# Shaping a nanobody against Lawsonella Cas2

The target is the CRISPR-associated endoribonuclease Cas2 from Lawsonella: MSEQKVWSLVMFDVPTKTKTQVRAYTQLHKELLYLGFTHLQHSVYARYVPFVEPIAGIYKCIKAMCPPGGDIRMILISDSQWGKQVRIFNEEEEKPEDPPEQLEIF

The starting binder is a nanobody of 118 residues: QVQLVESGGGLVQAGGSLRLSCAASGSTFRINDVGWYRQAPGKERELVAAIELRLGLTYYADSVKGRFTISRDNAKNTVYLQMNSLKPEDTAVYYCAAHYTGESKLYWGQGTQVTVSS

Predicted complex (target, then binder):
Amino acid sequence: MSEQKVWSLVMFDVPTKTKTQVRAYTQLHKELLYLGFTHLQHSVYARYVPFVEPIAGIYKCIKAMCPPGGDIRMILISDSQWGKQVRIFNEEEEKPEDPPEQLEIF
Amino acid sequence: QVQLVESGGGLVQAGGSLRLSCAASGSTFRINDVGWYRQAPGKERELVAAIELRLGLTYYADSVKGRFTISRDNAKNTVYLQMNSLKPEDTAVYYCAAHYTGESKLYWGQGTQVTVSS
Repeated sequence: MSEQKVWSLVMFDVPTKTKTQVRAYTQLHKELLYLGFTHLQHSVYARYVPFVEPIAGIYKCIKAMCPPGGDIRMILISDSQWGKQVRIFNEEEEKPEDPPEQLEIF
Repeated sequence: QVQLVESGGGLVQAGGSLRLSCAASGSTFRINDVGWYRQAPGKERELVAAIELRLGLTYYADSVKGRFTISRDNAKNTVYLQMNSLKPEDTAVYYCAAHYTGESKLYWGQGTQVTVSS
């Protein structure tokens, strides 16, 4: 049986006009890092998920952190599709990062 | 380098118990996930239990649910598999595998043999 790898991609858009809103944003960012996500680019995070079954609990935790007026999207992507991503940096295409390294985020 | 060492395997009679340990060393990154797999001769390797270590979320295969418990000791950087009510069909080599923050693969131990006699 081959090992099936997946990635969890989390993207959010939350208000940041007030001090309270900025604190909520900062806490969401810190919690995503604590849960093992890597910050890819502005409000976009990814995590390798070797065991899919616990992901619902992780997503429930993230859902609980959504502030008023926030919009959070969470999707699982197969490792094969993750490896097919096209990355453009500085006007040139770059190859996806080989395991185990992560590519630098824009 | 990352190193995982399993221990606690052995020979036990049916109905008995064993506690497997998976000790991690050699990395400065935090472990996010640990799984216990087993492989019996002539069979494919199967996941039997897993734990997500930030929230303590666990998974068990149906074949071991209610009999096996995965847990961690925060002080010892060690994950355990408590195996109770063992059956001859639990006989296998047991492997731990770990996912470290920022990595895109599992790191595997060398395995420990569990043999359950009738």

Numbering is sequential along each chain and follows no antibody scheme. At the outset, the nanobody's binding loops (CDR1, CDR2 and CDR3) and framework cover a largely hydrophobic patch around target Pro50, Phe51 and Pro54, with target Arg47 offering a positive charge nearby. All structures and binding effects here are computed, not measured.

Each variant is made from, and compared with, the best design so far, called the parent sequence. Mutations are always in the binder.

## The patch around target Phe51

Do Asn32Gln and Leu106Asn weaken the interaction? Binder Asn32 in CDR1 grazes target Gly36 and Arg47, while binder Leu106 in CDR3 rests on target Pro50 and Phe51.

Yes, the predicted interaction weakens, and the parent sequence stays. No reliable pose emerges. A polar asparagine may suit those nonpolar rings poorly, but either mutation could be responsible.

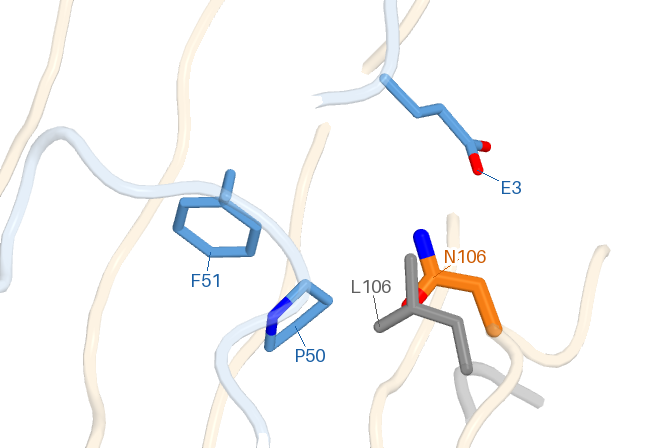
Leu106Asn beside target Glu3, Pro50 and Phe51, with the old side chain gray, the new one orange and target residues blue. Each close-up shows one of several predicted models, with close polar atoms joined by dashes; only those that persist from model to model count as bonds in the text.

Do Tyr59Ile and Lys105Arg improve affinity? Binder Tyr59 in CDR2 lies against target Glu53, and binder Lys105 in CDR3 only brushes target Tyr48.

Yes, predicted affinity improves, and both are carried forward. Ile59 touches target Met1, Phe51 and Glu53, while Arg105 has no lasting partner. The pose shifts: binder Asp33 and Tyr37 leave target Phe51, and binder Thr28 and Ile31 form backbone hydrogen bonds with Gln102 and Ile105 in the target's tail. The new packing and tail contacts may both help, though neither mutation can be credited alone.

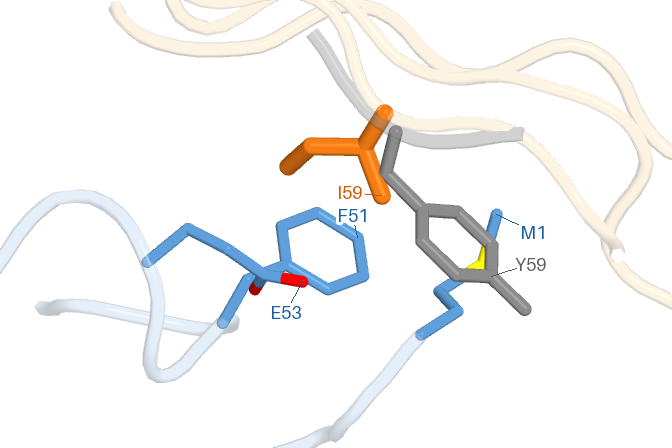
Tyr59Ile near target Met1, Phe51 and Glu53, with the old binder laid onto the new pose.

Is Leu57Ile an improvement or a regression? This CDR2 leucine sits against target Pro54.

It is a predicted improvement and joins the parent sequence. Ile57 keeps target Pro54 and adds Glu53, while binder Leu55 trades target Pro54 for Leu35. Branching closer to the backbone probably fits this surface better at the same side-chain size.

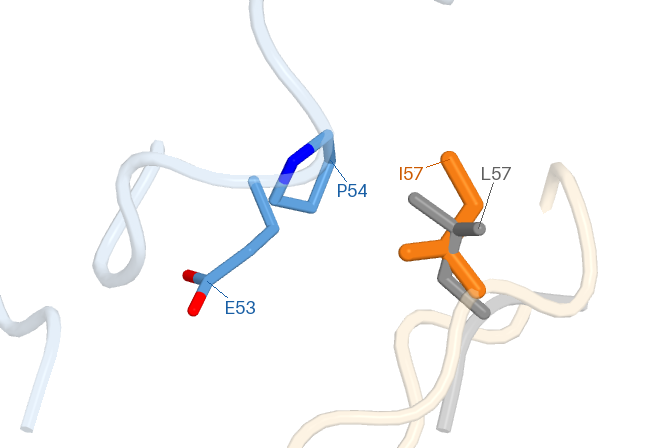
Leu57Ile beside target Glu53 and Pro54.

What affinity change is expected from Ser27Gly, Arg54Asp, Ile59Gln and Glu103Leu together? Binder Ser27 in CDR1 skims target Ile105. Binder Arg54 in CDR2 lies on target Leu35 and Gly36 and hydrogen bonds to the backbone of target Phe106. Binder Ile59 meets target Phe51 and Glu53, and binder Glu103 in CDR3 meets target Pro99.

A large decrease is expected, so none is kept. Without a trustworthy pose the cause is uncertain, though reversing the charge at 54 and making 59 polar could each disrupt existing contacts.

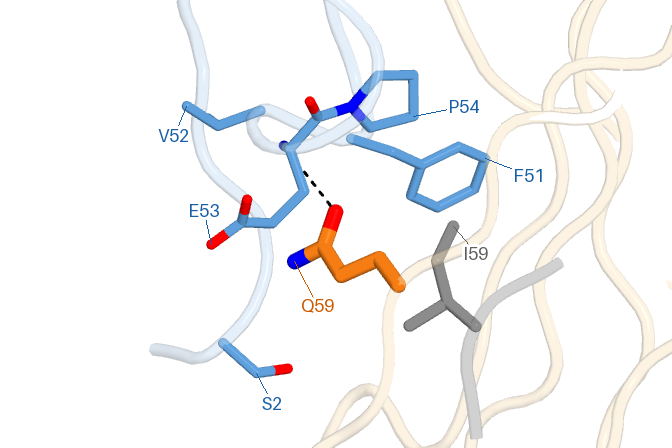
Ile59Gln among target Ser2, Phe51, Val52, Glu53 and Pro54.

## CDR3 between target Pro50 and Pro99

Is Leu106Trp neutral for binding? In the current parent sequence, binder Leu106 has no persistent contact with the target.

No, it is predicted to be detrimental and is dropped. Trp106 reaches target Pro50 and Phe51, and binder Tyr37 gains a hydrogen bond to target Glu3. These added contacts do not explain the decline.

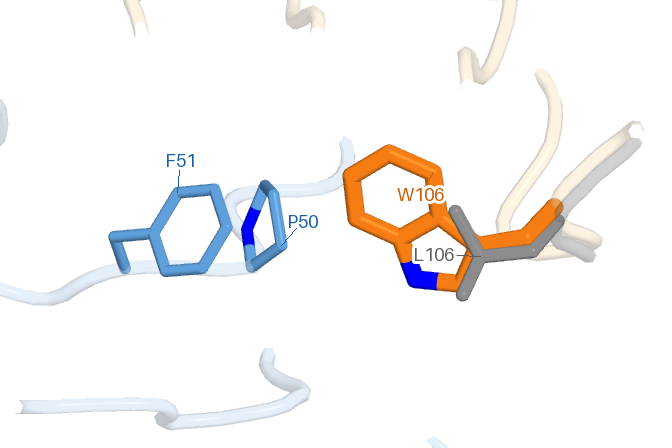
Leu106Trp beside target Pro50 and Phe51.

Does Glu103Leu alone weaken the interaction? The binder's glutamate leans on target Pro99.

Yes, the modelled interaction weakens greatly, and the glutamate stays. The leucine touches target Pro99 and Pro100, but the pose moves. Binder Asn32 loses its hydrogen bond to target Gly36, and binder Glu52 its packing against target Arg47. Those losses may outweigh new contacts with target Tyr34 and Phe51. This mutation could also have contributed to the earlier decline with Arg54Asp and its companions.

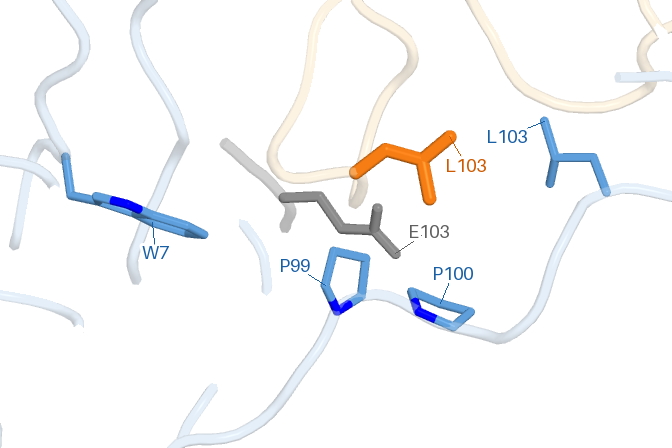
Glu103Leu near the target's Trp7, Pro99, Pro100 and Leu103.

Does pairing Arg105Tyr with Leu106Trp improve affinity? Neither existing CDR3 residue holds a steady contact with the target.

No, predicted affinity drops, and the pair is set aside. Tyr105 finds no stable partner, while Trp106 again covers target Pro50 and Phe51. Tyrosine apparently does not rescue the tryptophan, and the contacts leave the loss unexplained.

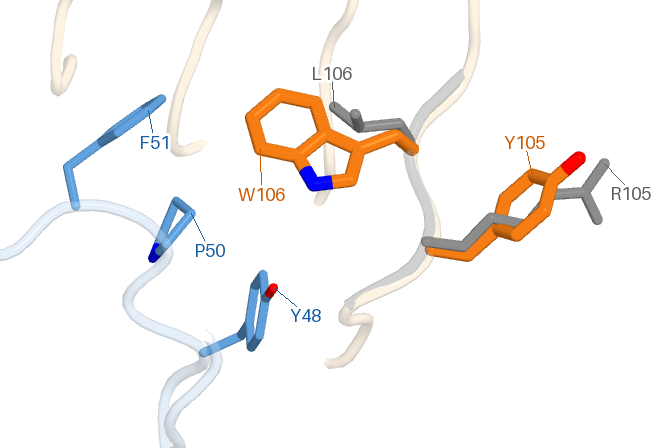
Arg105Tyr and Leu106Trp near target Tyr48, Pro50 and Phe51.

Is the variant with Val34Met, Ile59Tyr, His99Asp and Thr101Ser an improvement or a regression? Binder Val34 in CDR1 grazes target Phe106, and binder Ile59 rests on target Phe51 and Glu53. In CDR3, His99 lies against target Tyr48 and Pro50, while Thr101 skims target Gly36, Phe37, Thr38 and Pro99.

It is a large predicted regression and is discarded. No dependable pose is available. Placing a charged aspartate against the target's rings may be costly, as may undoing Ile59, but the effects cannot be separated.

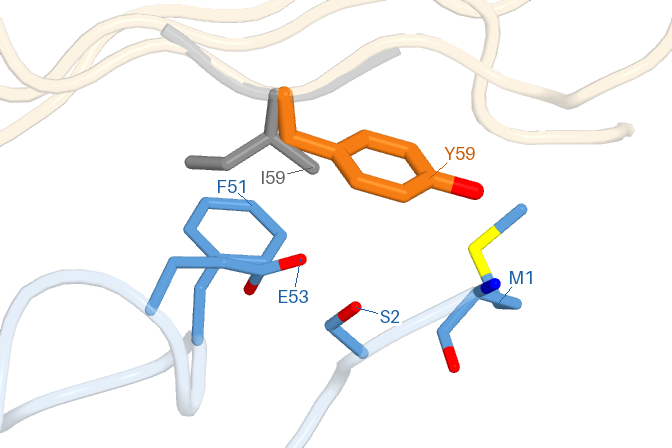
Ile59Tyr near target Met1, Ser2, Phe51 and Glu53, with the variant laid onto the earlier design's pose.

What affinity change is expected from His99Ile, Tyr100Arg, Leu106Trp and Tyr107Val? Of these CDR3 residues, only His99 consistently touches the target, at Tyr48 and Pro50.

An increase is expected, and all four enter the parent sequence. Ile99 keeps the histidine's partners. Trp106 covers target Pro50 and Phe51 and now hydrogen bonds to target Glu3, while Arg100 and Val107 make no lasting contact. Elsewhere, binder Ala24, Leu55 and Ile59 gain target Phe106, Cys61 and Pro54, respectively. Since Leu106Trp alone is unfavorable, its new neighbors may help it settle, or may supply the benefit themselves.

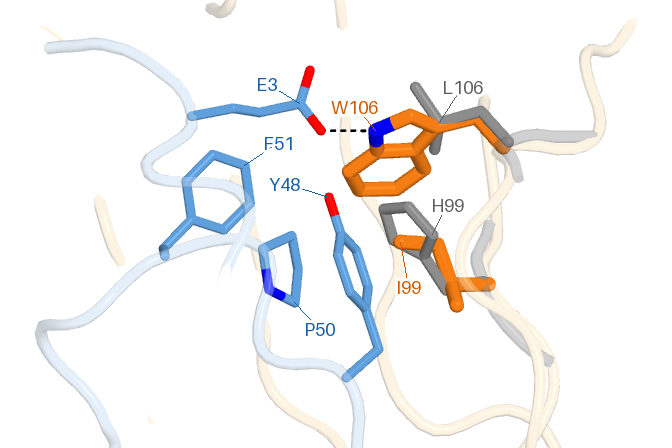
His99Ile and Leu106Trp beside target Glu3, Tyr48, Pro50 and Phe51.

## The rim along the target's tail

Is Gly26Leu a neutral change? This CDR1 glycine only brushes target Ile105.

Yes, it is predicted to be about neutral, and the parent sequence keeps glycine. Leu26 finds no regular partner, which suggests that the added side chain lies outside the useful interface.

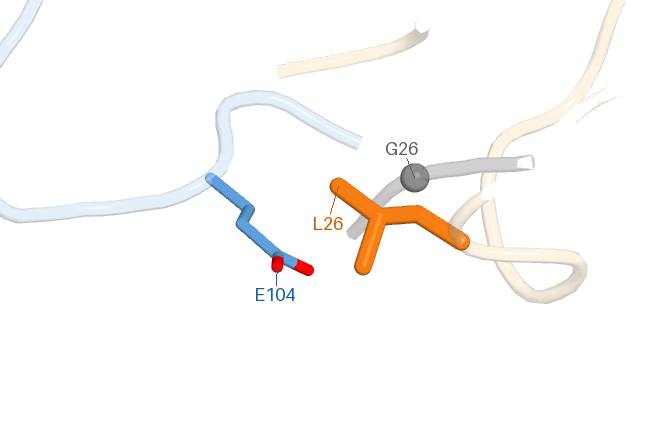
Gly26Leu near target Glu104.

Does Gly102Phe weaken the interaction? This CDR3 glycine makes only glancing contact with target Trp7 and Thr38.

Yes, the computed interaction is weaker, so glycine remains. The ring lodges among target Trp7, Thr38, Leu40, Trp82, Glu97 and Pro99, yet binder Ile31 loses its packing against target Phe106. The loop may need glycine's flexibility, or the added bulk may disturb the fit elsewhere.

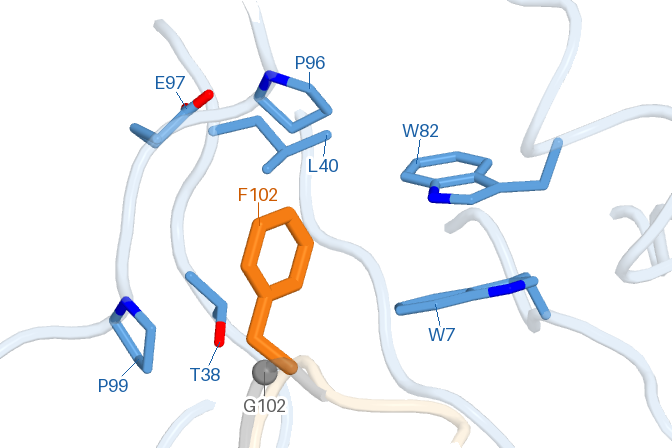
Gly102Phe amid target Trp7, Thr38, Leu40, Trp82, Glu97 and Pro99.

## CDR2 and the target's helices

Does restoring the original leucines, through Ile57Leu and Trp106Leu, improve affinity? Binder Ile57 rests on target Pro54, and binder Trp106 engages target Glu3, Pro50 and Phe51.

No, predicted affinity drops sharply, and neither reversal is kept. Leu57 still touches target Pro54, but Leu106 holds none of the tryptophan's contacts, and binder Arg54 loses its backbone hydrogen bond to target Tyr34. Tryptophan plausibly matters in the remodelled CDR3, although the earlier preference for Ile57 could account for part of the loss.

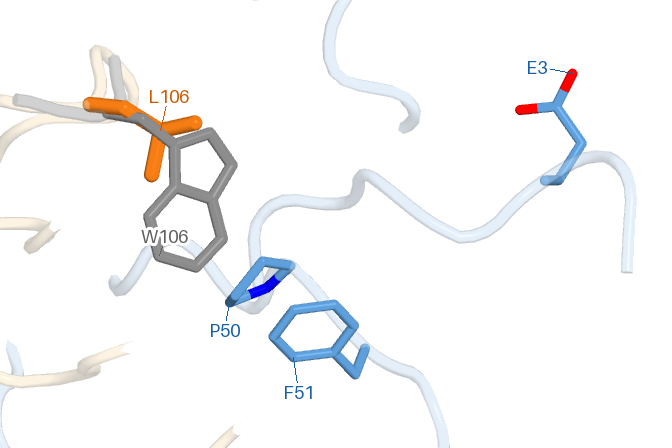
Trp106Leu beside target Glu3, Pro50 and Phe51.

Is combining Gly26Ser, Asp33His, Leu55Lys and Ile59Asp an improvement or a regression? In CDR1, Gly26 grazes target Ile105, while Asp33 forms a salt bridge with target Arg47 and touches Pro50. In CDR2, Leu55 nestles among target Leu35, Gly57, Ile58 and Cys61, and Ile59 among target Met1, Phe51, Glu53 and Pro54.

The prediction is a severe regression, so the parent sequence stands. No credible pose results. Removing the salt bridge's acid and putting charges into largely hydrophobic sites are both likely costs.

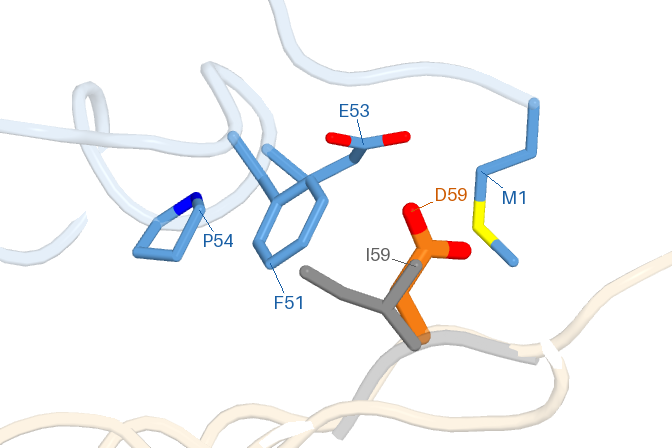
Ile59Asp near target Met1, Phe51, Glu53 and Pro54, with the variant laid onto the earlier design's pose.

## Polar contacts around target Arg47 and Tyr48

What affinity change is expected from Ser104Asn? This CDR3 serine lies against target Trp7 and Tyr48.

None to speak of is predicted, and serine is retained. Asn104 keeps those partners and adds a hydrogen bond to target Asp79. That bond may merely repay the cost of taking both groups away from water.

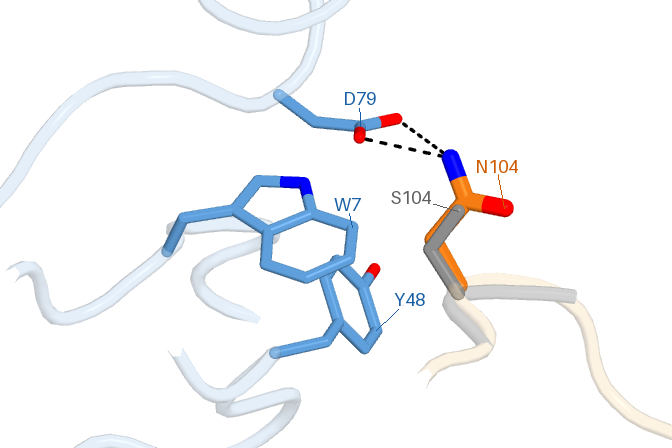
Ser104Asn beside target Trp7, Tyr48 and Asp79.

Are Asn32Leu and Thr101Phe together neutral? Binder Asn32 touches target Gly36 and Arg47 and hydrogen bonds to the Gly36 backbone. Binder Thr101 rests on the same glycine.

No, they are predicted to be detrimental and are left out. Leu32 keeps the packing, but its side chain cannot hydrogen bond. Phe101 spreads over target Gly36, Phe37, Thr38 and Pro99, while binder Ile31 loses its backbone pairing with target Ile105. The extra nonpolar contact probably fails to make up for the lost bonds.

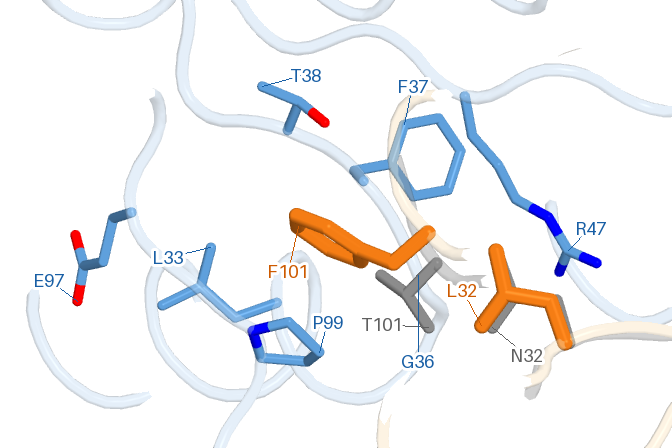
Asn32Leu and Thr101Phe around target Gly36, Phe37, Thr38, Arg47 and Pro99.

Do Gly26Asn and Asp33Ala weaken the interaction? Binder Gly26 skims target Ile105, while binder Asp33 pairs with target Arg47 and touches Pro50.

Yes, the predicted interaction weakens, and neither is adopted. Asn26 has no stable partner, Ala33 scarcely reaches target Pro50 and Phe51, and binder Glu52 loses packing against target Arg47. Since position 26 tolerates leucine, the missing salt bridge is the likelier cause.

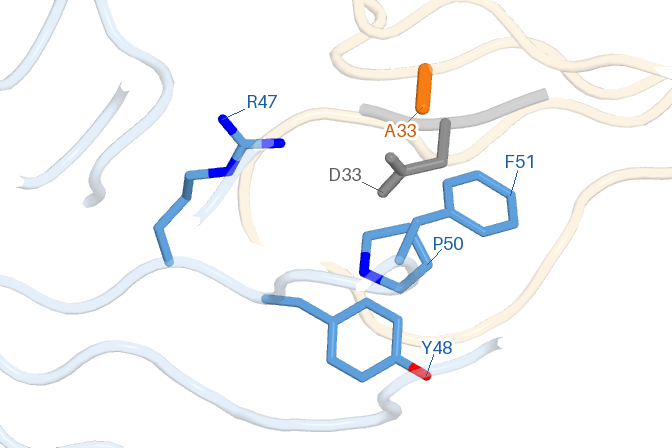
Asp33Ala beside target Arg47, Tyr48, Pro50 and Phe51.

## The whole interface

The best design overall carries Leu57Ile, Tyr59Ile, His99Ile, Tyr100Arg, Lys105Arg, Leu106Trp and Tyr107Val. It is predicted to bind far better than the start, with a confidently modelled interface.

Its sequence is: QVQLVESGGGLVQAGGSLRLSCAASGSTFRINDVGWYRQAPGKERELVAAIELRLGITIYADSVKGRFTISRDNAKNTVYLQMNSLKPEDTAVYYCAAIRTGESRWVWGQGTQVTVSS

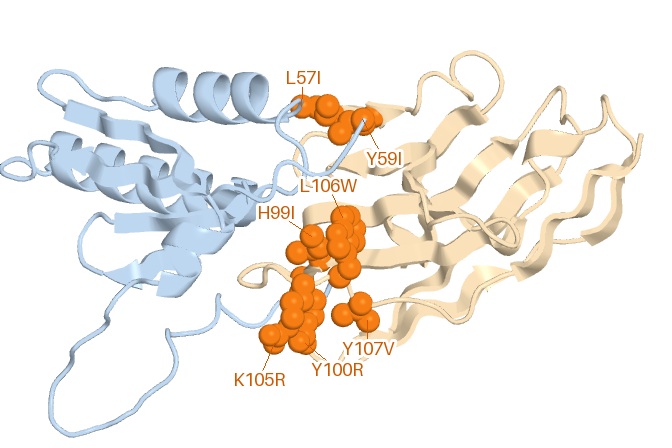
The final complex, with the target pale blue, the binder pale orange and side chains that differ from the start as orange spheres.

What does this target want from a binder?

The predictions favor hydrophobic side chains across the target's central patch. Binder Leu55 meets the helices, Ile57 and Ile59 sit by target Pro54, and binder Ile99 lies against target Tyr48 and Pro50. Of these, only Ile57 shows a benefit in isolation. Binder Trp106 over target Phe51 is favored only alongside the other CDR3 mutations.

They also favor polar anchors: acidic binder Asp33 and Glu52 facing target Arg47, and hydrogen bond donors at binder Asn32 and Arg54 facing the target's backbone. The target's tail is held by backbone pairing with binder Ile31 and by packing of target Ile105 and Phe106 against CDR1 and the framework.

The predictions disfavor variants that put charges at binder positions 55, 59 or 99, remove the polar anchors, replace binder Glu103 with leucine, or bring phenylalanine to 101 or 102, though much of this evidence comes from combined mutations. Extra contacts at the rim bring no predicted gain when they come at the expense of the established fit.